Biochemist: A tryptophan on one of the target's helices stands out at this site. What are we looking at?

Structural biologist: An S1 motif domain-containing protein from Micromonosporaceae, possibly just one domain of it, paired with an 87-residue minibinder. All the structures and outcomes here are predicted rather than measured, and real binding may differ.

Biochemist: The target sequence is: MRGWATMSPDAWSLLDGRAERARRSWTETKSALPVGERVRARVLATIRFGVFVEIDGQPDALGLVEIATLPRGGELPAIGVYLDLVVVNHADHNRQVRLRPATEAVE

The starting binder is: PEKLLKKVKKESKPMYDSLLEVKKLLENEKDPAEADDELFEIEDDHPKLLKKNKKDIKKFIKDLVKDKKESQFNDFAVMMDSFLEVV

Modelled complex:
């Protein structure tokens, strides 16, 4: 399916100036969200390369889940949906928290 | 921005036209969503050439938006930086 809404989502408008807020909060964000931390996050925007999220507890931070880390063949999570994620990297150059789905054995 | 356009013009007229449209859209303070469509079309039509030039395109976009007042342009630059990293 290659409709304009899927290929060209209006996702960036939902970031609402977060690039600047993520820059200003970056030191705090890295301290609060070390690599390996499990977080709950809400989908802000879906786009052809992944999902931008707002992270509970650090609402000014910008998180990105790359599409390659999401289940293949499925649809991207809808805007507003909560995801259970793990911090995998701090991308200092653009002040992003990189995340992937939490893959944890059910106990 | 002029370095990349000059280089790409020699490599691909269609990609040059798309990047020129991105430049015009960002300079005229158009909705960044229109500009991202042009970049996604480059990926669809010229994926290897996009990958080859991705670092230069990141700088091209960053330079075009660095003087913009509206926050959506900074958001656009971050979004496209993220896109080009995964290309």
């Amino acid at each position: 399916m290659r409709g304009w809404a899927t290929m060209s989502p209006d996702a960036w408008s939902l970031l609402d100036g977060r690039a600047e807020r993520a820059r200003r909060s970056w030191t705090e964000t890295k301290s609060a969200l070390p690599v390996g931390e499990r977080v709950r996050a809400r989908v802000l925007a879906t786009i052809r390369f992944g999902v931008f999220v707002e992270i509970d507890g650090q609402p000014d931070a910008l998180g990105l889940v790359e599409i390659a880390t999401l289940p293949r063949g499925g649809e991207l999570p809808a805007i507003g949906v909560y995801l259970d994620l793990v911090v995998v990297n701090h991308a200092d150059h653009n002040r992003q928290v990189r995340l992937r789905p939490a893959t944890e054995a059910v106990e | 921005p002029e370095k990349l356009l000059k280089k790409v013009k020699k490599e691909s007229k269609p990609m040059y036209d798309s990047l020129l449209e991105v430049k015009k859209l960002l300079e005229n303070e158009k909705d960044p969503a229109e500009a991202d469509d042009e970049l996604f079309e480059i990926e669809d039509d010229h994926p290897k050439l996009l990958k080859k030039n991705k670092k230069d395109i990141k700088k091209f976009i960053k330079d075009l938006v660095k003087d913009k007042k509206e926050s959506q342009f900074n958001d656009f630059a971050v979004m496209m930086d993220s896109f080009l990293e995964v290309v």

How do they meet?

Structural biologist: The binder's third helix lies against that tryptophan, Trp12, and against target Ile47 and Arg48. Its fifth helix runs from target residues 15 to 19, across Phe49, to His93. Each round is compared with the parent, the best design so far.

Biochemist: True or false: with tryptophan in place of Phe40 and serine in place of Asp75, the binder holds less tightly.

Structural biologist: True, far less tightly in the prediction. Phe40 rests on target Ile47 and Arg48, while Asp75 hydrogen-bonds to the backbone of target Gly17, Arg18 and Ala19. The variant cannot be placed reliably, and neither mutation can be blamed alone.

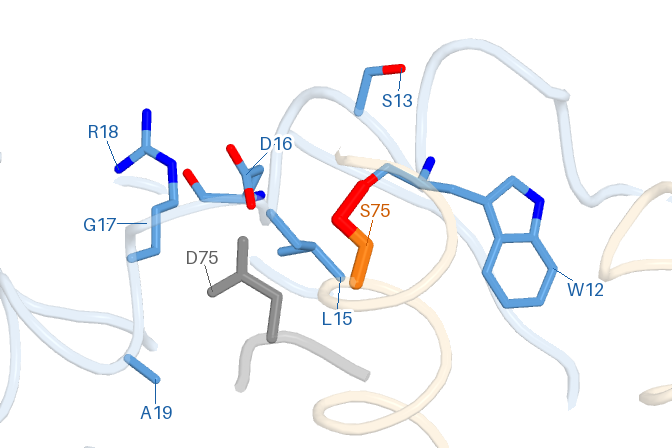
Serine in place of binder Asp75 near target Gly17 to Ala19, with the old side chain gray, the new one orange and target residues blue. Throughout, dashed lines are the polar contacts of just the one model drawn; the text goes by what most predictions agree on, which may be fewer bonds.

Biochemist: With just phenylalanine in place of Asp75, does it hold on as well?

Structural biologist: No, predicted binding is far weaker. No dependable arrangement emerges, but a ring cannot accept those backbone hydrogen bonds and may crowd the site.

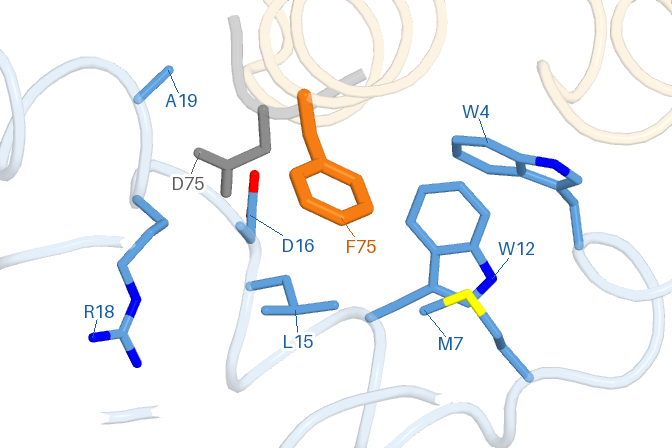
Phenylalanine in place of binder Asp75, near target Trp12, Leu15 and Ala19.

Biochemist: Briefly, what is expected of glutamate in place of Asp37?

Structural biologist: Essentially no effect on binding. Neither side chain keeps a steady contact with the target from this spot on the third helix.

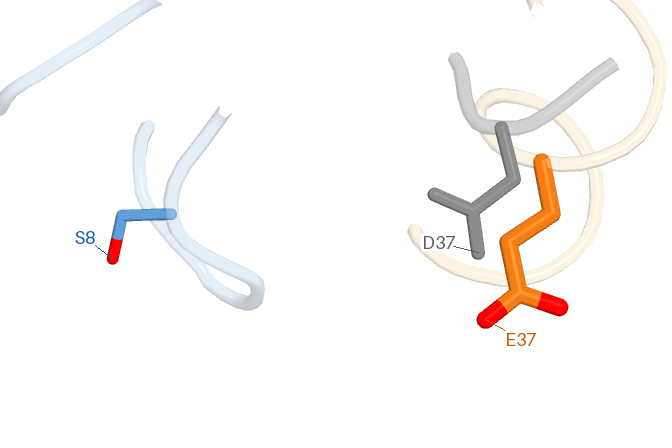
Glutamate in place of binder Asp37, with target Ser8.

Biochemist: Suppose we have leucine in place of Met79 and asparagine in place of Asp81. What happens?

Structural biologist: Predicted binding decreases. Met79 sits among target Trp12, Leu15, Ile47, Phe49 and Phe52, and Asp81 hydrogen-bonds to target His93 and Asn94. Either set of contacts could suffer, but the variant's placement is too uncertain to tell.

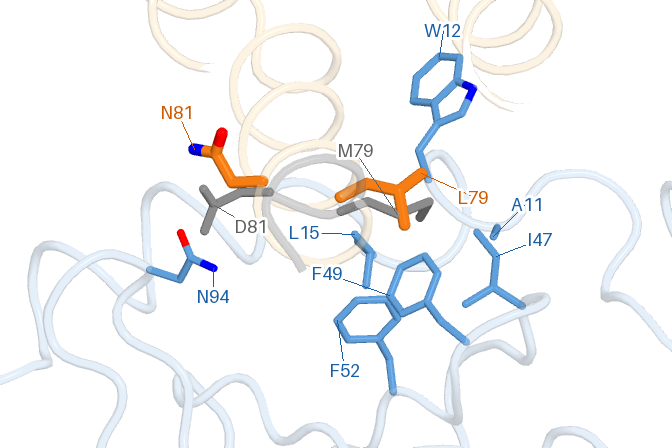
Leucine and asparagine in place of binder Met79 and Asp81, near target Trp12, Phe49 and Asn94.

Biochemist: Assess whether glutamine in place of Asp75 damages binding.

Structural biologist: It does; modelled binding suffers. There is no trustworthy structure to inspect, though a neutral amide probably suits the target's backbone NH groups less well than a carboxylate.

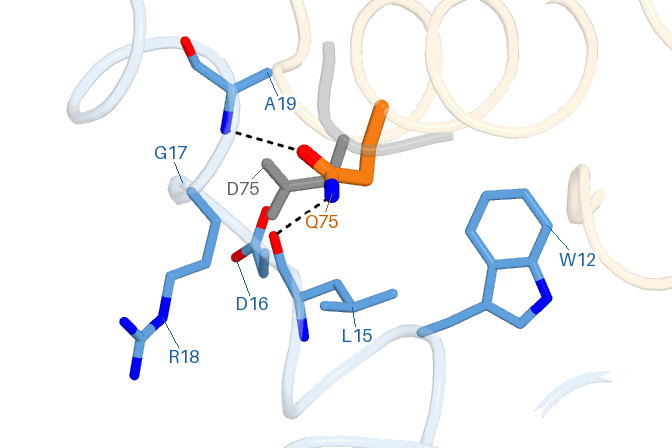
Glutamine in place of binder Asp75, near target Gly17, Arg18 and Ala19.

Biochemist: True or false: arginine in place of Glu43, with tryptophan in place of Phe83, loosens binding.

Structural biologist: False; predicted binding is roughly equal. Binder positions 43 and 44 lose their salt bridges to target Arg48, but Glu41 gains one to target Arg2, perhaps compensating. Binder Phe40 moves to target Trp4, and either ring at 83 meets target Phe49.

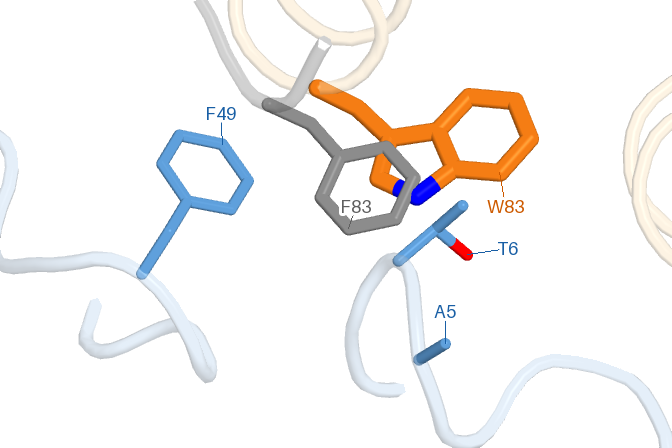
Tryptophan in place of binder Phe83, near target Ala5, Thr6 and Phe49.

Biochemist: Does the binder hold as well with phenylalanine in place of Met79?

Structural biologist: Yes, about as well in the model. The ring occupies much the same hydrophobic patch, exchanging target Leu15 for Ala11.

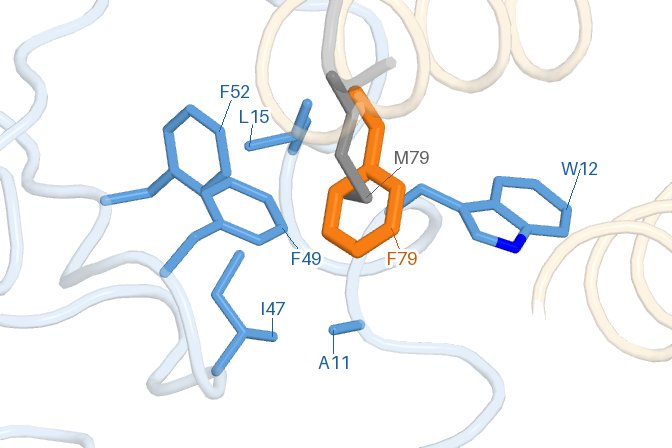
Phenylalanine in place of binder Met79, near target Trp12, Phe49 and Phe52.

Biochemist: What is the expected effect of threonine in place of Ser71?

Structural biologist: Binding is expected to stay about level. On the fifth helix, threonine leans on target Gly17, which serine only grazes, but that apparently adds little.

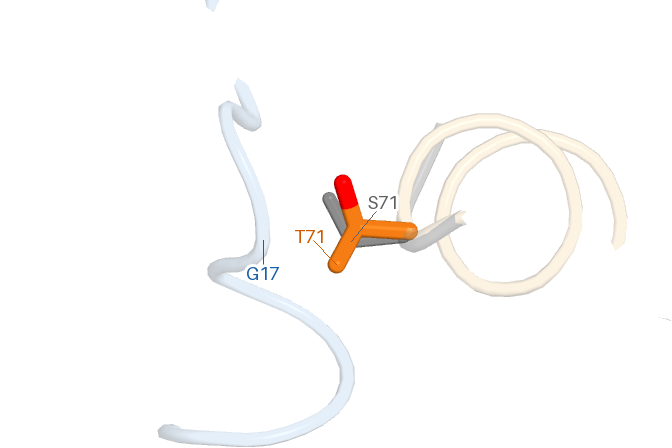
Threonine in place of binder Ser71, beside target Gly17.

Biochemist: What happens with aspartate in place of Glu85?

Structural biologist: Predicted binding increases greatly, and this becomes the parent. The shorter acid keeps the hydrogen bond to target His93, adds one to Asn94 and forms a salt bridge with Arg98. The charge is unchanged, so the gain probably comes from better positioning of the carboxylate.

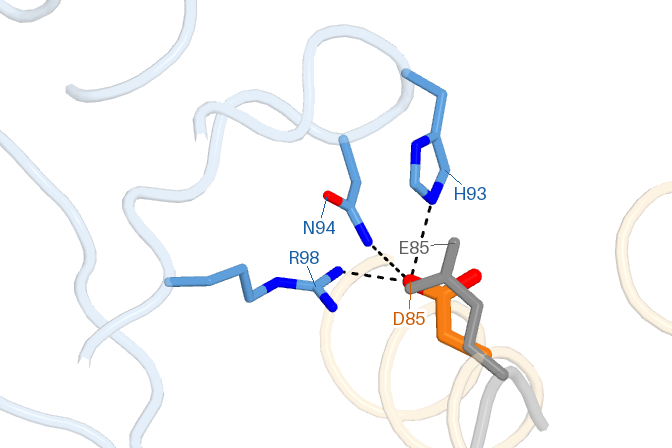
Aspartate in place of binder Glu85, near target His93, Asn94 and Arg98.

Biochemist: Does alanine in place of Phe76 damage binding?

Structural biologist: It does; computed binding weakens. This fifth-helix ring lies against target Trp12, and a methyl group seems too small to keep that contact.

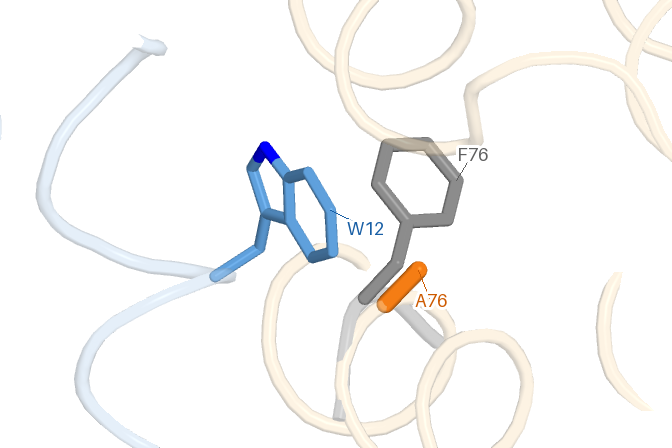
Alanine in place of binder Phe76, beside target Trp12.

Biochemist: True or false: methionine in place of Asp36 gives looser binding than the parent's.

Structural biologist: True, it is predicted to be looser. Methionine removes a negative charge near target Asp10, yet only brushes target Trp12, where aspartate sits snugly. The lost packing may outweigh the relief in this parent.

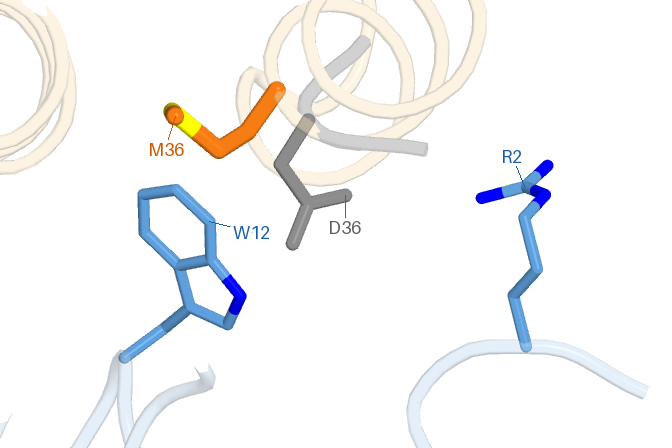
Methionine in place of binder Asp36, near target Arg2 and Trp12.

Biochemist: With isoleucine in place of Phe83, is the hold as good?

Structural biologist: No, the modelled hold is weaker. Isoleucine reaches target Trp4 and Ile47 as well as Phe49, but binder Phe40 leaves target Ile47 and Arg48, and binder Asp44 loses its salt bridge. Those losses may be what counts.

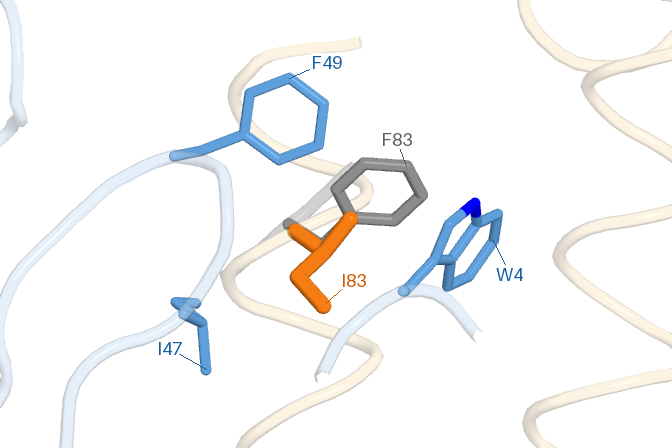
Isoleucine in place of binder Phe83, near target Trp4, Ile47 and Phe49.

Biochemist: In short, what should glycine in place of Asp75 and valine in place of Met79 do?

Structural biologist: They are expected to enhance binding, and both carry forward. Glycine gives up the backbone hydrogen bonds, while valine stays in the hydrophobic patch, gaining target Met7 and leaving Ala11 and Ile47. The binder shifts, bringing its Asp36 to target Arg48 and its Ser71 to target Ser13. Smaller residues may permit this new seating, though neither earns the credit alone.

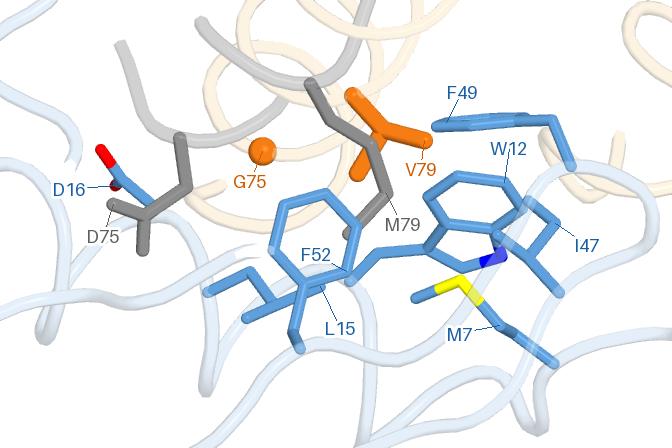
Glycine and valine in place of binder Asp75 and Met79, near target Met7, Trp12 and Phe49.

Biochemist: Say we introduce tyrosine in place of Phe40 and glutamate in place of Gly75. What happens?

Structural biologist: Predicted binding falls sharply. Glutamate restores the backbone hydrogen bonds, but those new contacts of binder Asp36 and Ser71 vanish, and tyrosine keeps target Arg48 while losing Arg2. The pair may disturb the shifted seating.

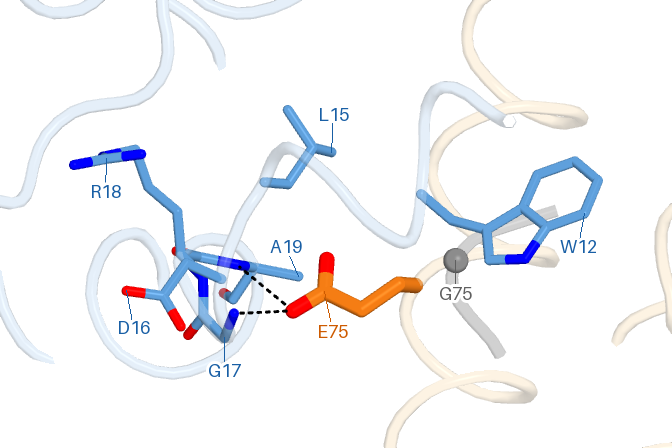
Glutamate in place of binder Gly75, near target Trp12 and Gly17 to Ala19.

Biochemist: Assess whether glutamine in place of Phe83 and leucine in place of Asp85 do harm.

Structural biologist: They do; modelled binding suffers badly. The variant has no reliable placement. Leucine cannot reproduce aspartate's polar bonds, and glutamine removes a ring from target Arg48 and Phe49, so either could contribute.

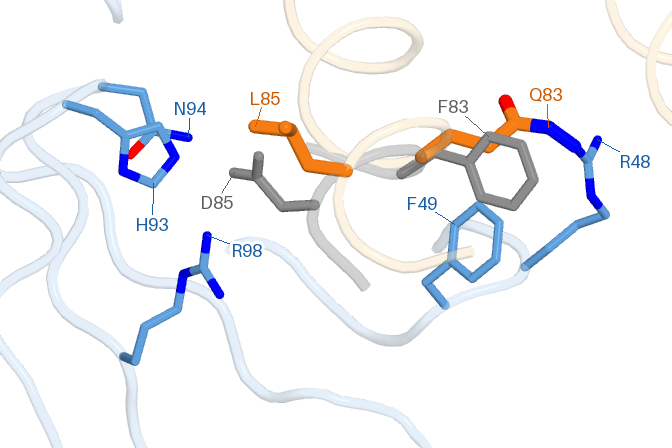
Glutamine and leucine in place of binder Phe83 and Asp85, near target Phe49, His93 and Arg98.

Biochemist: True or false: aspartate in place of Ala33 weakens binding.

Structural biologist: True, and greatly, by prediction. Alanine, on the third helix, skims target Thr6, Met7 and Trp12. Aspartate gains a hydrogen bond to Trp12, but a charge in these largely nonpolar surroundings may be costly. Binder Val78 also leaves target Ala19.

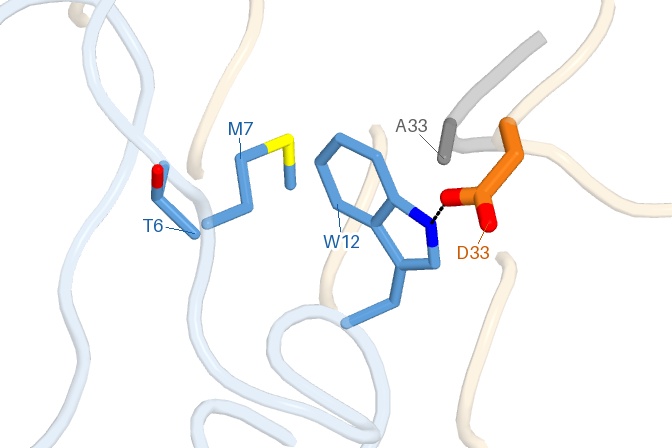
Aspartate in place of binder Ala33, near target Thr6, Met7 and Trp12.

Biochemist: Does it hold as well with lysine in place of Glu38 and isoleucine in place of Val79?

Structural biologist: No, far less well in the model. Position 38 has no lasting target contact either way. Isoleucine trades target Met7 and Phe52 for Ala11 and Ile47, and binder Glu43 loses its bridge to target Arg48. The added bulk and the reversed charge cannot be separated.

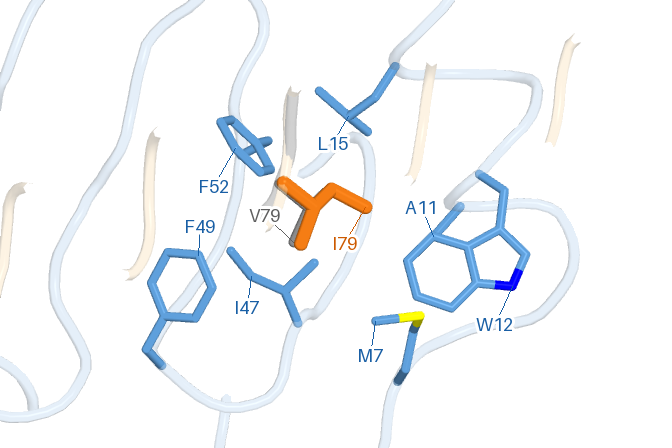
Isoleucine in place of binder Val79, near target Met7, Trp12 and Ile47.

Biochemist: What is expected from glutamine in place of Lys58?

Structural biologist: Greatly diminished binding is expected. Both residues, on the fourth helix, scarcely reach target His93, so local contacts don't explain it. Farther away, binder Glu43 again loses target Arg48.

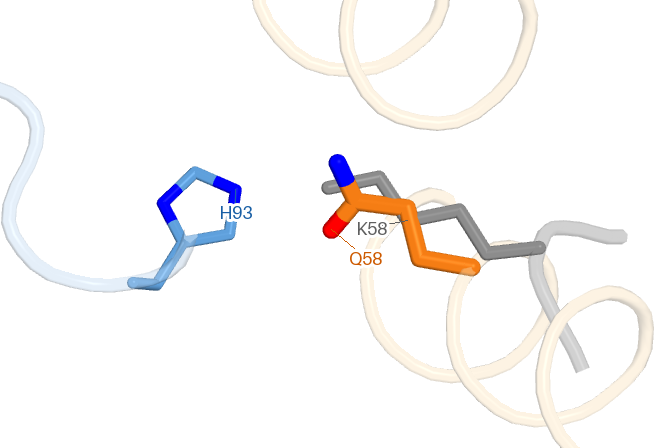
Glutamine in place of binder Lys58, near target His93.

Biochemist: What happens with methionine in place of Asp36 in the current parent?

Structural biologist: Predicted binding increases, and the mutation is kept. Methionine forfeits the salt bridge to target Arg48 but lies against Trp12, while binder Phe40 gains target Ile47, Phe49 and a backbone hydrogen bond to Arg48. The same mutation is unfavorable in the earlier parent, so its value seems to depend on the seating that comes with Gly75 and Val79.

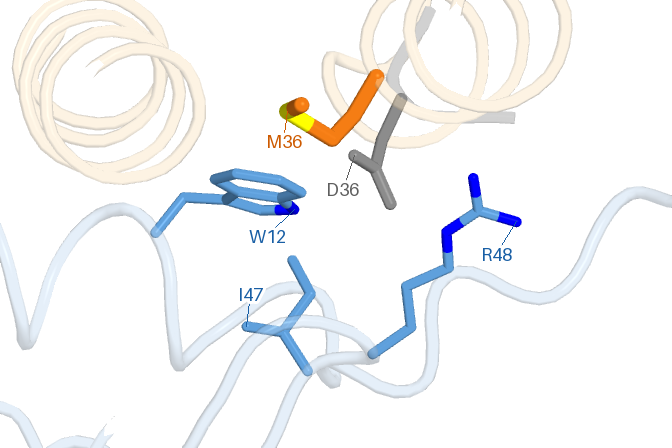
Methionine in place of binder Asp36, near target Trp12, Ile47 and Arg48.

Biochemist: Which design ranks highest overall?

Structural biologist: The one with Met36, Gly75, Val79 and Asp85, which has a confidently modelled interface and is predicted to bind far better than the start: PEKLLKKVKKESKPMYDSLLEVKKLLENEKDPAEAMDELFEIEDDHPKLLKKNKKDIKKFIKDLVKDKKESQFNGFAVVMDSFLDVV

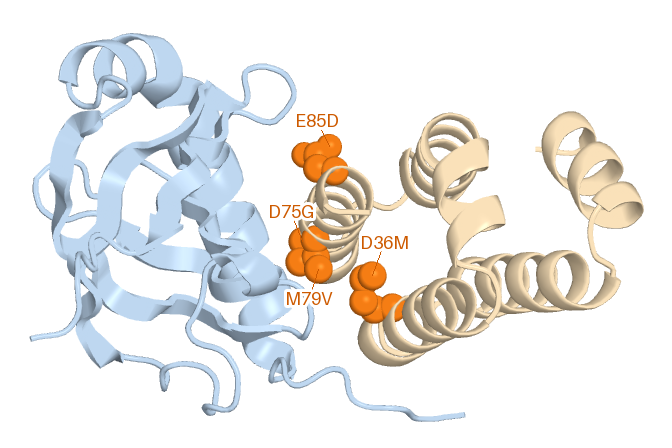
The whole final complex, with the target pale blue, the binder pale orange and side chains that differ from the start as orange spheres.

Biochemist: So what does this target want from a binder?

Structural biologist: The predictions favor nonpolar cover for target Trp12, from binder Pro32, Met36, Phe76 and Val79, and for target Phe49, from binder Phe40, Val79, Phe83 and Val86. They favor a short acid at binder position 85, facing target His93, Asn94 and Arg98. Binder Glu43 and Asp44 pair with target Arg48, and binder Ser82 hydrogen-bonds to target Gln96.

Binder positions 36, 75 and 79 are best judged together. Alongside Met79, the predictions prefer aspartate at both 36 and 75, whereas with Gly75 and Val79 they prefer methionine at 36. They disfavor aspartate at 33, glutamine at 58, phenylalanine or glutamine at 75, and losing the aromatic ring at 76 or 83.